# Substitutions in a nanobody against a DUF1499 protein

The target was a DUF1499 domain-containing protein from Bacillales: MSNQSLGVQNGKLAPCPSSPNCVSTQSEDSSKKMEPLPFKGDITDTKQKLKTILESYPRTKIQNEDGNYIHSTFKTKFLRFTDDVEFYFDEEEKVIHFRSASRVGYSDLGKNRSRMEEIQKLYYK

The starting nanobody, numbered sequentially, was: QLQLVESGGGLVQAGGSMRLSCAASRNDDYIFDGWHRQAPGKQRELVAKILIDYTDYADSVKGRFTISRDNTKNTVYLQMNSLKVEDTAVYYCAARDLLSGKYYWGQGTQVTVSS

A model of the two together, with the target as the first chain:
């Protein structure tokens, strides 16, 4: 368990590992890269909309939250596997950076990307 | 604000099929939650849940009910097959306002399954 690598340091979320079980708005690897989300109003409104989306998923918990950061976990139906989904709210660029990564296994069969694509669709709705 | 209108309920014989519809009054800043039902003398229970591509069902309806959506019509559907008398209930659709987190409910549509 490498939860010590989570969080934001110098405006950056943790890099993705080489395994195909991570996507990030800040990855230099095009196969893992996704586009950040724009703010919706100020940071408070932006965080509220995102939190409502996260709370709409089953087996999802917001683990940590502060002024510019949210860490949530998504668990499989039988609670065997956990994915960490982190959000960094960049007030200078007015964007939400995110990272979605499986804690274990080599491949996620596209799950992390698919999840973030669904969250993006809900956010733009 | 957000209004949800269910339709499609009625009387059906056991073994039959029925399709419910729920239309939302606007197309932004909400998400459909899904369908719930309340049988006489019982509490309201989740029947089927939908997000964009995620769906889940109560054990009692798995394999018989299917939830779907048509985003162009701001509508979700519940296709109910192999209906049983115990499926008799008022069926409600639900949605969530994304900006406040508040739930909104339709007025409900009665489904009665006769033996």
């Amino acid at each position: 368990m490498s939860n010590q690598s989570l969080g934001v340091q110098n405006g950056k979320l943790a890099p993705c590992p080489s395994s195909p079980n991570c996507v990030s708005t800040q990855s230099e690897d095009s196969s893992k890269k996704m586009e950040p989300l724009p703010f919706k109003g100020d940071i408070t409104d932006t965080k509220q909309k995102l939190k409502t989306i996260l709370e709409s998923y089953p087996r999802t918990k917001i683990q940590n939250e502060d002024g510019n950061y949210i860490h949530s976990t998504f668990k499989t139906k039988f609670l065997r596997f956990t994915d960490d989904v982190e959000f960094y709210f960049d007030e200078e660029e007015k964007v939400i950076h995110f990272r979605s990564a499986s804690r274990v296994g080599y491949s996620d069969l596209g799950k992390n990307r698919s999840r973030m694509e669904e969250i993006q669709k809900l956010y733009y709705k | 604000q957000l209004q949800l209108v269910e339709s499609g309920g009625g009387l059906v014989q056991a073994g039959g099929s029925m399709r419910l519809s729920c239309a939302a009054s606007r197309n932004d800043d909400y998400i459909f939650d899904g369908w719930h039902r309340q049988a006489p003398g019982k509490q309201r229970e989740l029947v089927a849940k939908i997000l964009i591509d995620y769906t889940d069902y109560a054990d009692s309806v798995k394999g018989r009910f299917t939830i779907s959506r048509d985003n162009t019509k701001n509508t979700v559907y519940l296709q109910m097959n192999s209906l049983k008398v115990e499926d008799t209930a008022v069926y409600y659709c639900a949605a969530r306002d994304l900006l406040s987190g508040k739930y909104y409910w339709g007025q409900g549509t009665q489904v009665t399954v006769s033996s």

All structures and binding effects here came from computation, not measurement.

## L to S at position 99

Binder L99, in CDR3, only grazed target Q48 and K49. The serine variant behaved as an improved binder in the prediction and became the parent. S99 still brushed target Q48, while neighbouring binder L98 gained packing against target I53. Shedding a mostly unused hydrophobic side chain may have helped the loop settle.

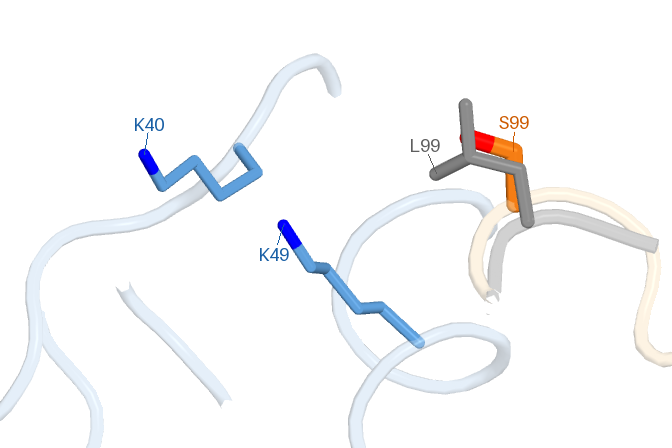
L to S at position 99, with the old side chain gray, the new one orange, and target K40 and K49 blue. In every panel, a dashed line is a polar contact in that particular model; a bond that most other predictions lack is treated as absent in the text.

## I to F at position 52

Binder I52, in CDR2, lay against target E118, K121 and L122, with a backbone hydrogen bond to E118. Of parent and variant, the better predicted binder was the variant, which was carried forward. F52 packed against target Y57, E118 and L122, and binder I31 reached target S56, while several polar contacts came and went. The larger ring probably filled this patch better.

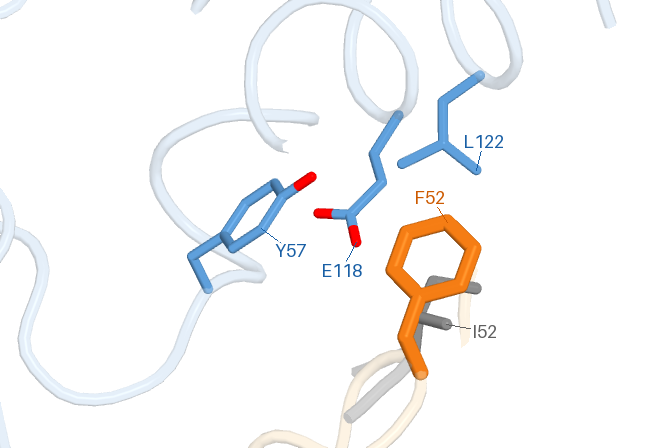
I to F at position 52, with the old binder laid onto the new pose, near target Y57, E118 and L122.

## R to K at position 96

Binder R96, in CDR3, rested on target T52 and formed a salt bridge with target E55. Predicted binding with lysine was worse than the parent's. K96 kept the packing and hydrogen-bonded to target S56, but lost the bridge. Positive charge alone apparently could not replace arginine's reach and geometry.

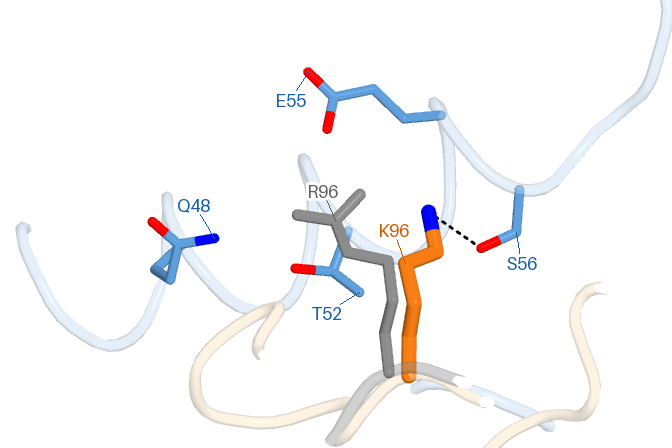
R to K at position 96, with target Q48, T52, E55 and S56.

## I to W at position 31

Binder I31, in CDR1, sat against target S56 and L122. Tryptophan amounted to a large downgrade in predicted binding. W31 touched target T52 and S56, and its double ring was probably too bulky for this space.

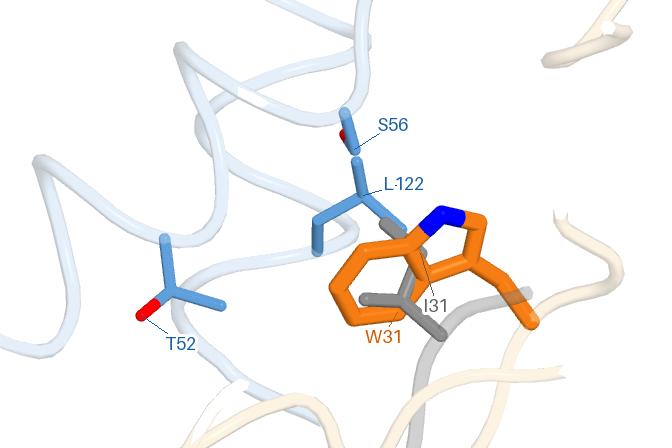
I to W at position 31, with target T52, S56 and L122.

## L to Y at position 98

In this parent, binder L98 leaned on target K125. The tyrosine variant was modelled as a compromised binder. Y98 reached target I53, L122 and K125, but binder Y30 lost its backbone hydrogen bond to target K125. Fitting the ring may have cost more than the added packing returned.

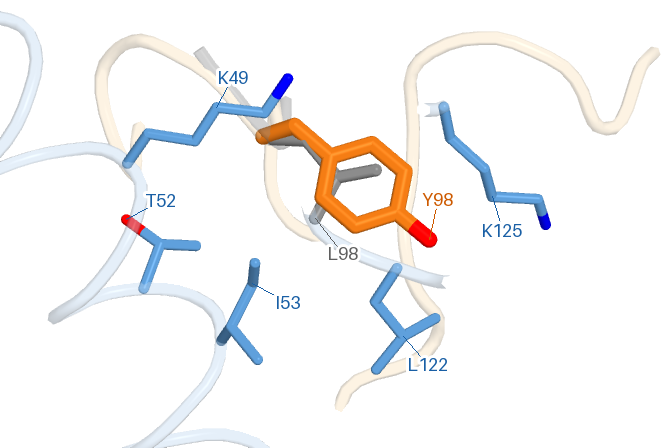
L to Y at position 98, with target I53, L122 and K125.

## N to D at position 27

Binder N27, in CDR1, scarcely reached target K125. Neither the parent nor the aspartate variant was predicted to bind better, so the parent stayed. D27 made the same faint contact, probably too remote for its charge to help.

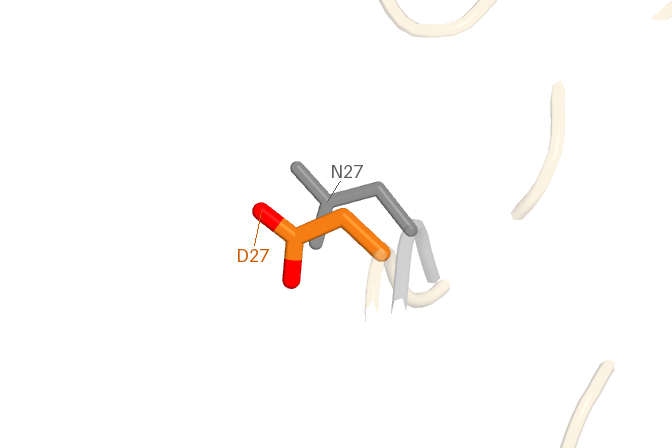
N to D at position 27, with no target residue close enough to draw.

## G to E at position 101

Binder G101, in CDR3, skimmed target Q48 and T52. Computed binding with glutamate was far worse than the parent's. The variant could not be placed reliably, leaving its contacts unknown. Perhaps the loop needed glycine's small size or backbone freedom.

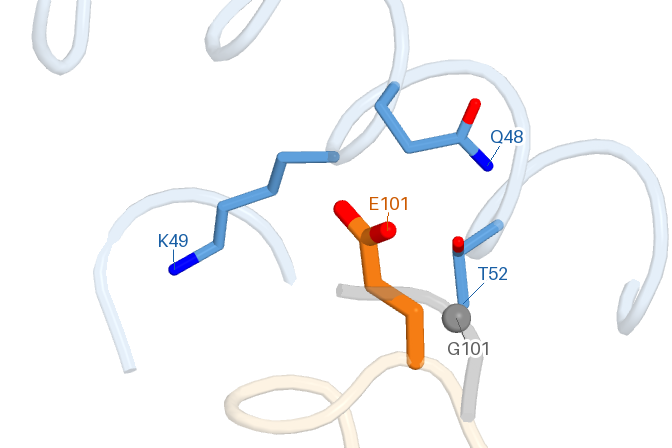
G to E at position 101, with target Q48, K49 and T52.

## I to V at position 31

This trial trimmed binder I31, which touched target S56 and L122. Valine was a neutral substitution for predicted binding and was not kept. V31 retained only the contact with target S56. Losing target L122 thus seemed tolerable here, pointing again to bulk as tryptophan's problem.

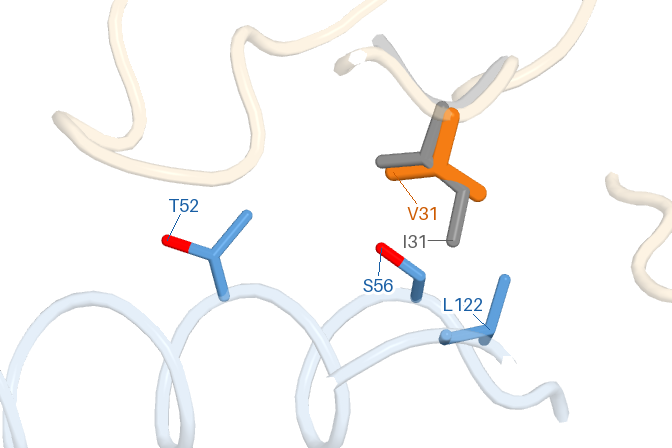
I to V at position 31, with target T52, S56 and L122.

## L to E at position 98

Binder L98, lying against target K125, was next given a negative charge. The variant behaved as a severely compromised binder in the prediction. No dependable arrangement emerged. Despite the nearby target lysines, this spot probably called for nonpolar packing, which even a lysine's carbon chain can offer.

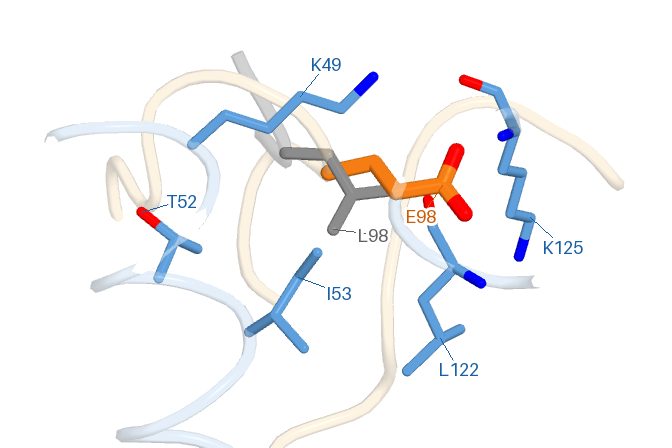
L to E at position 98, laid onto the parent's pose, with target K49, I53, L122 and K125.

## D to W at position 56

Binder D56, in CDR2, rested against target R59. Between parent and tryptophan variant, the prediction favored neither, and aspartate stayed. W56 had no stable target contact, while binder D29 gained a salt bridge with target K49. The loss and gain may have cancelled.

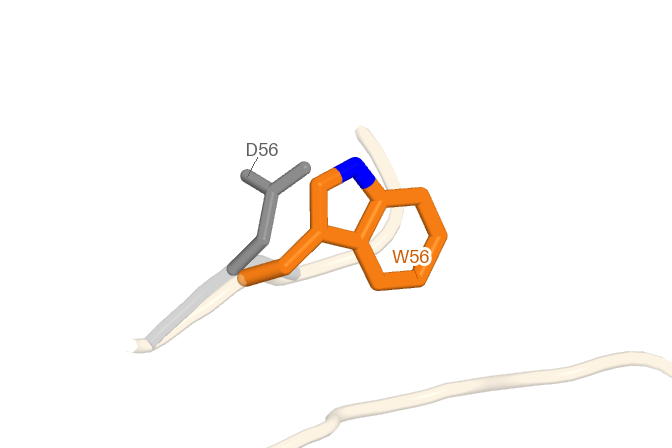
D to W at position 56, with the old binder laid onto the new pose and no target residue close enough to draw.

## R to Q at position 96

This substitution removed the charge of binder R96, the partner of target T52 and E55. Predicted binding fell far below the parent's. Q96 kept only target T52. Despite new polar contacts in CDR1, binder I31 lost its packing, and binder T55 its backbone hydrogen bond to target R59. Together with the lysine result, this suggested that the salt bridge anchored the interface.

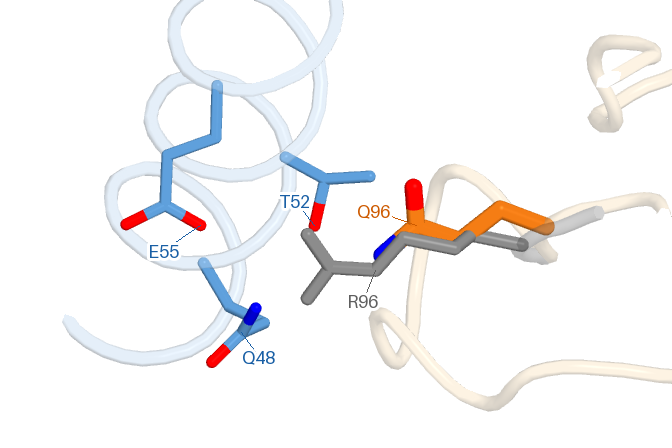
R to Q at position 96, with target Q48, T52 and E55.

## G to S at position 101

Binder G101, in light contact with target Q48 and T52, received a small polar side chain. This was a downgrade to computed binding. S101 packed against target Q48 and hydrogen-bonded to target T52, so the contacts did not explain the loss. As with glutamate, giving up glycine may have strained the loop.

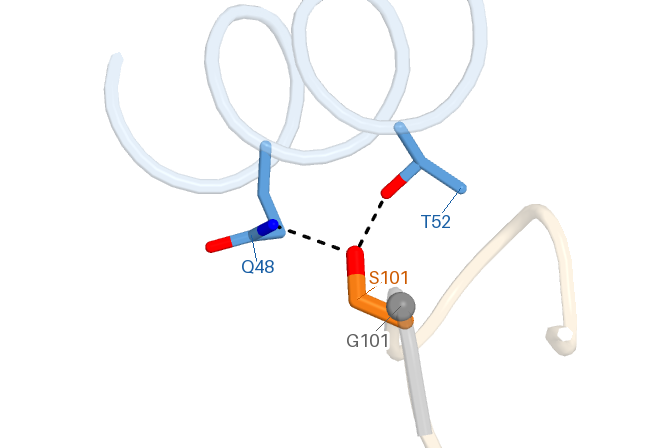
G to S at position 101, with target Q48 and T52.

## L to F at position 51

Binder L51, in CDR2, nestled against target S56, Y57 and L122. The phenylalanine variant was modelled as equivalent to the parent, which was retained. F51 kept those partners and added target P58. Elsewhere, gains such as a salt bridge from binder D29 may have balanced losses such as binder I31's packing against target S56.

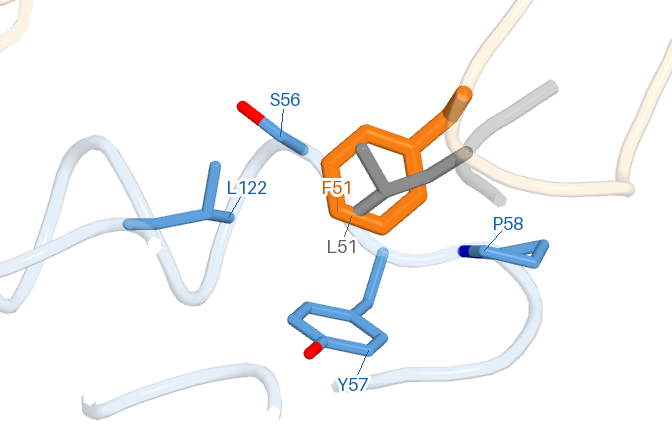
L to F at position 51, with target S56, Y57, P58 and L122.

## L to D at position 51

Aspartate then replaced the same leucine beside target S56, Y57 and L122. Of the two designs, the better predicted binder was by far the parent. The variant's placement was uncertain. A site that accepted leucine and phenylalanine probably penalized burying a short, charged side chain.

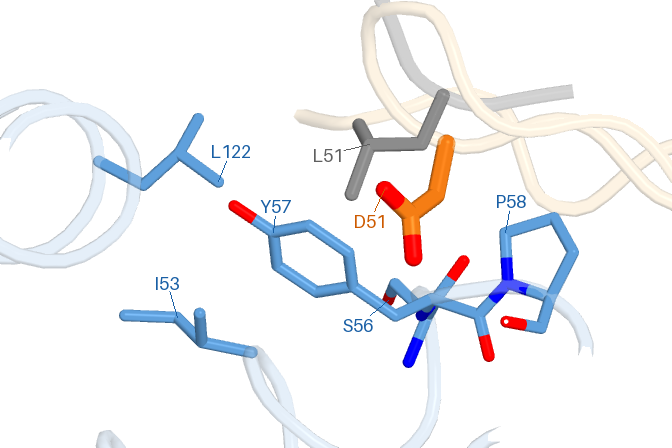
L to D at position 51, laid onto the parent's pose, with target S56, Y57, P58 and L122.

## S to L at position 100

Binder S100, in CDR3, made glancing contact with target Q48 and T52. Binding with leucine was predicted to be worse than the parent's. L100 merely brushed target Q48, so it probably added exposed hydrophobic surface without useful packing.

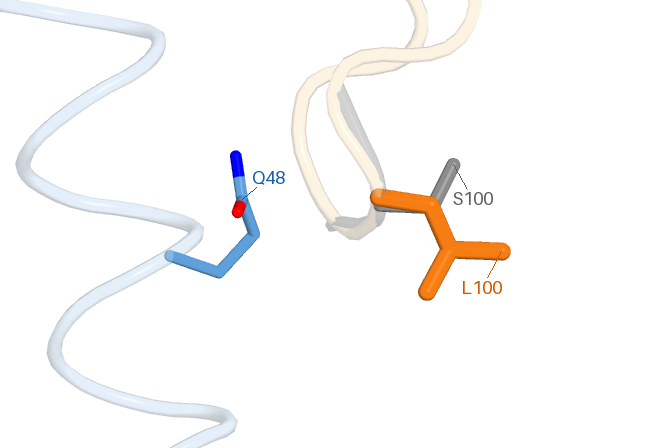
S to L at position 100, with target Q48.

## Y to D at position 54

Binder Y54, in CDR2, covered target Y57, P58 and E118 and hydrogen-bonded to the last. Aspartate was an upgrade to predicted binding and was carried forward. D54 kept target P58, and both it and binder D56 formed salt bridges with target R59. Pairing with that arginine apparently outweighed the ring's lost contacts.

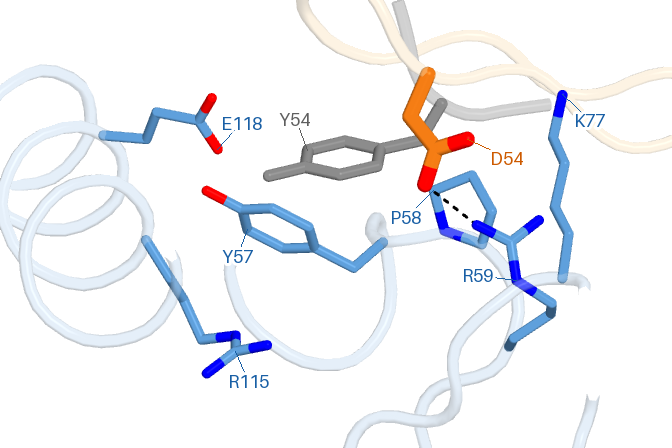
Y to D at position 54, with target Y57, P58, R59 and E118.

## K to I at position 49

Binder K49, in CDR2, stretched along target S56 and P58. The isoleucine variant behaved as a greatly weakened binder in the prediction. It gave no trustworthy structure of the complex. A shorter, branched side chain may have lacked the reach or polar tip needed here.

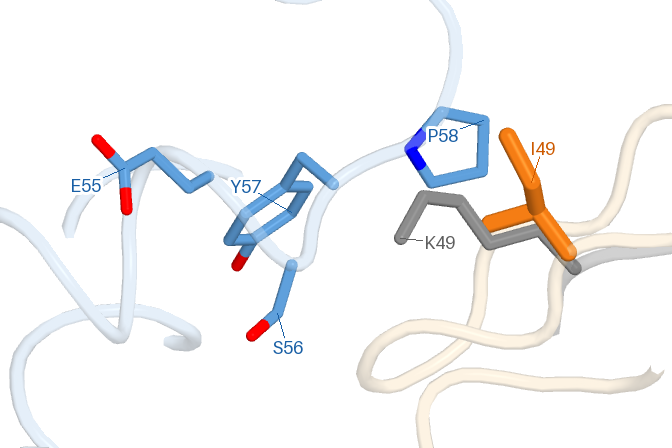
K to I at position 49, laid onto the parent's pose, with target E55, S56, Y57 and P58.

## The final design and the target's preferences

The best design combined L to S at position 99, I to F at position 52 and Y to D at position 54: QLQLVESGGGLVQAGGSMRLSCAASRNDDYIFDGWHRQAPGKQRELVAKILFDDTDYADSVKGRFTISRDNTKNTVYLQMNSLKVEDTAVYYCAARDLSSGKYYWGQGTQVTVSS

It was predicted to bind far better than the start, with a confidently modelled interface.

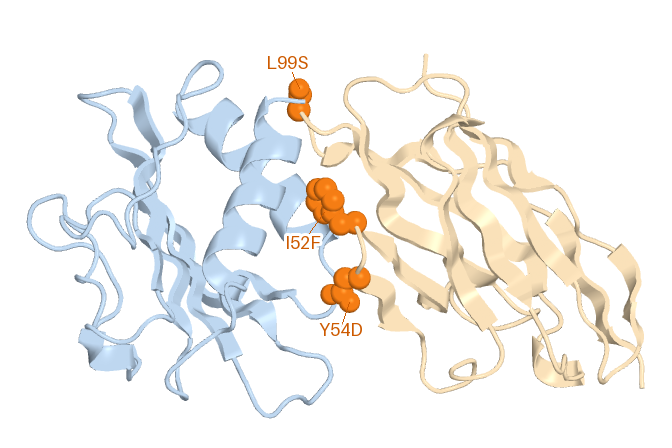
The final complex, with the target pale blue, the binder pale orange and the substituted side chains as orange spheres.

The predictions favored a hydrophobic centre against target S56, Y57 and L122: leucine or phenylalanine at binder position 51, phenylalanine at 52, and isoleucine or valine at 31. Around it they favored matched charges, with binder R96 facing target E55, and binder D54 and the more replaceable D56 facing target R59. They also preferred keeping binder K49 along target S56 and P58, and binder L98 against target I53 and K125.

On the binder, the things to avoid were acidic side chains at 51 and 98, large rings at 31 and 98, and shorter substitutes at 49 and 96. At the CDR3 rim, the predictions favored staying small, with serine over leucine at 99 and 100, and glycine at 101.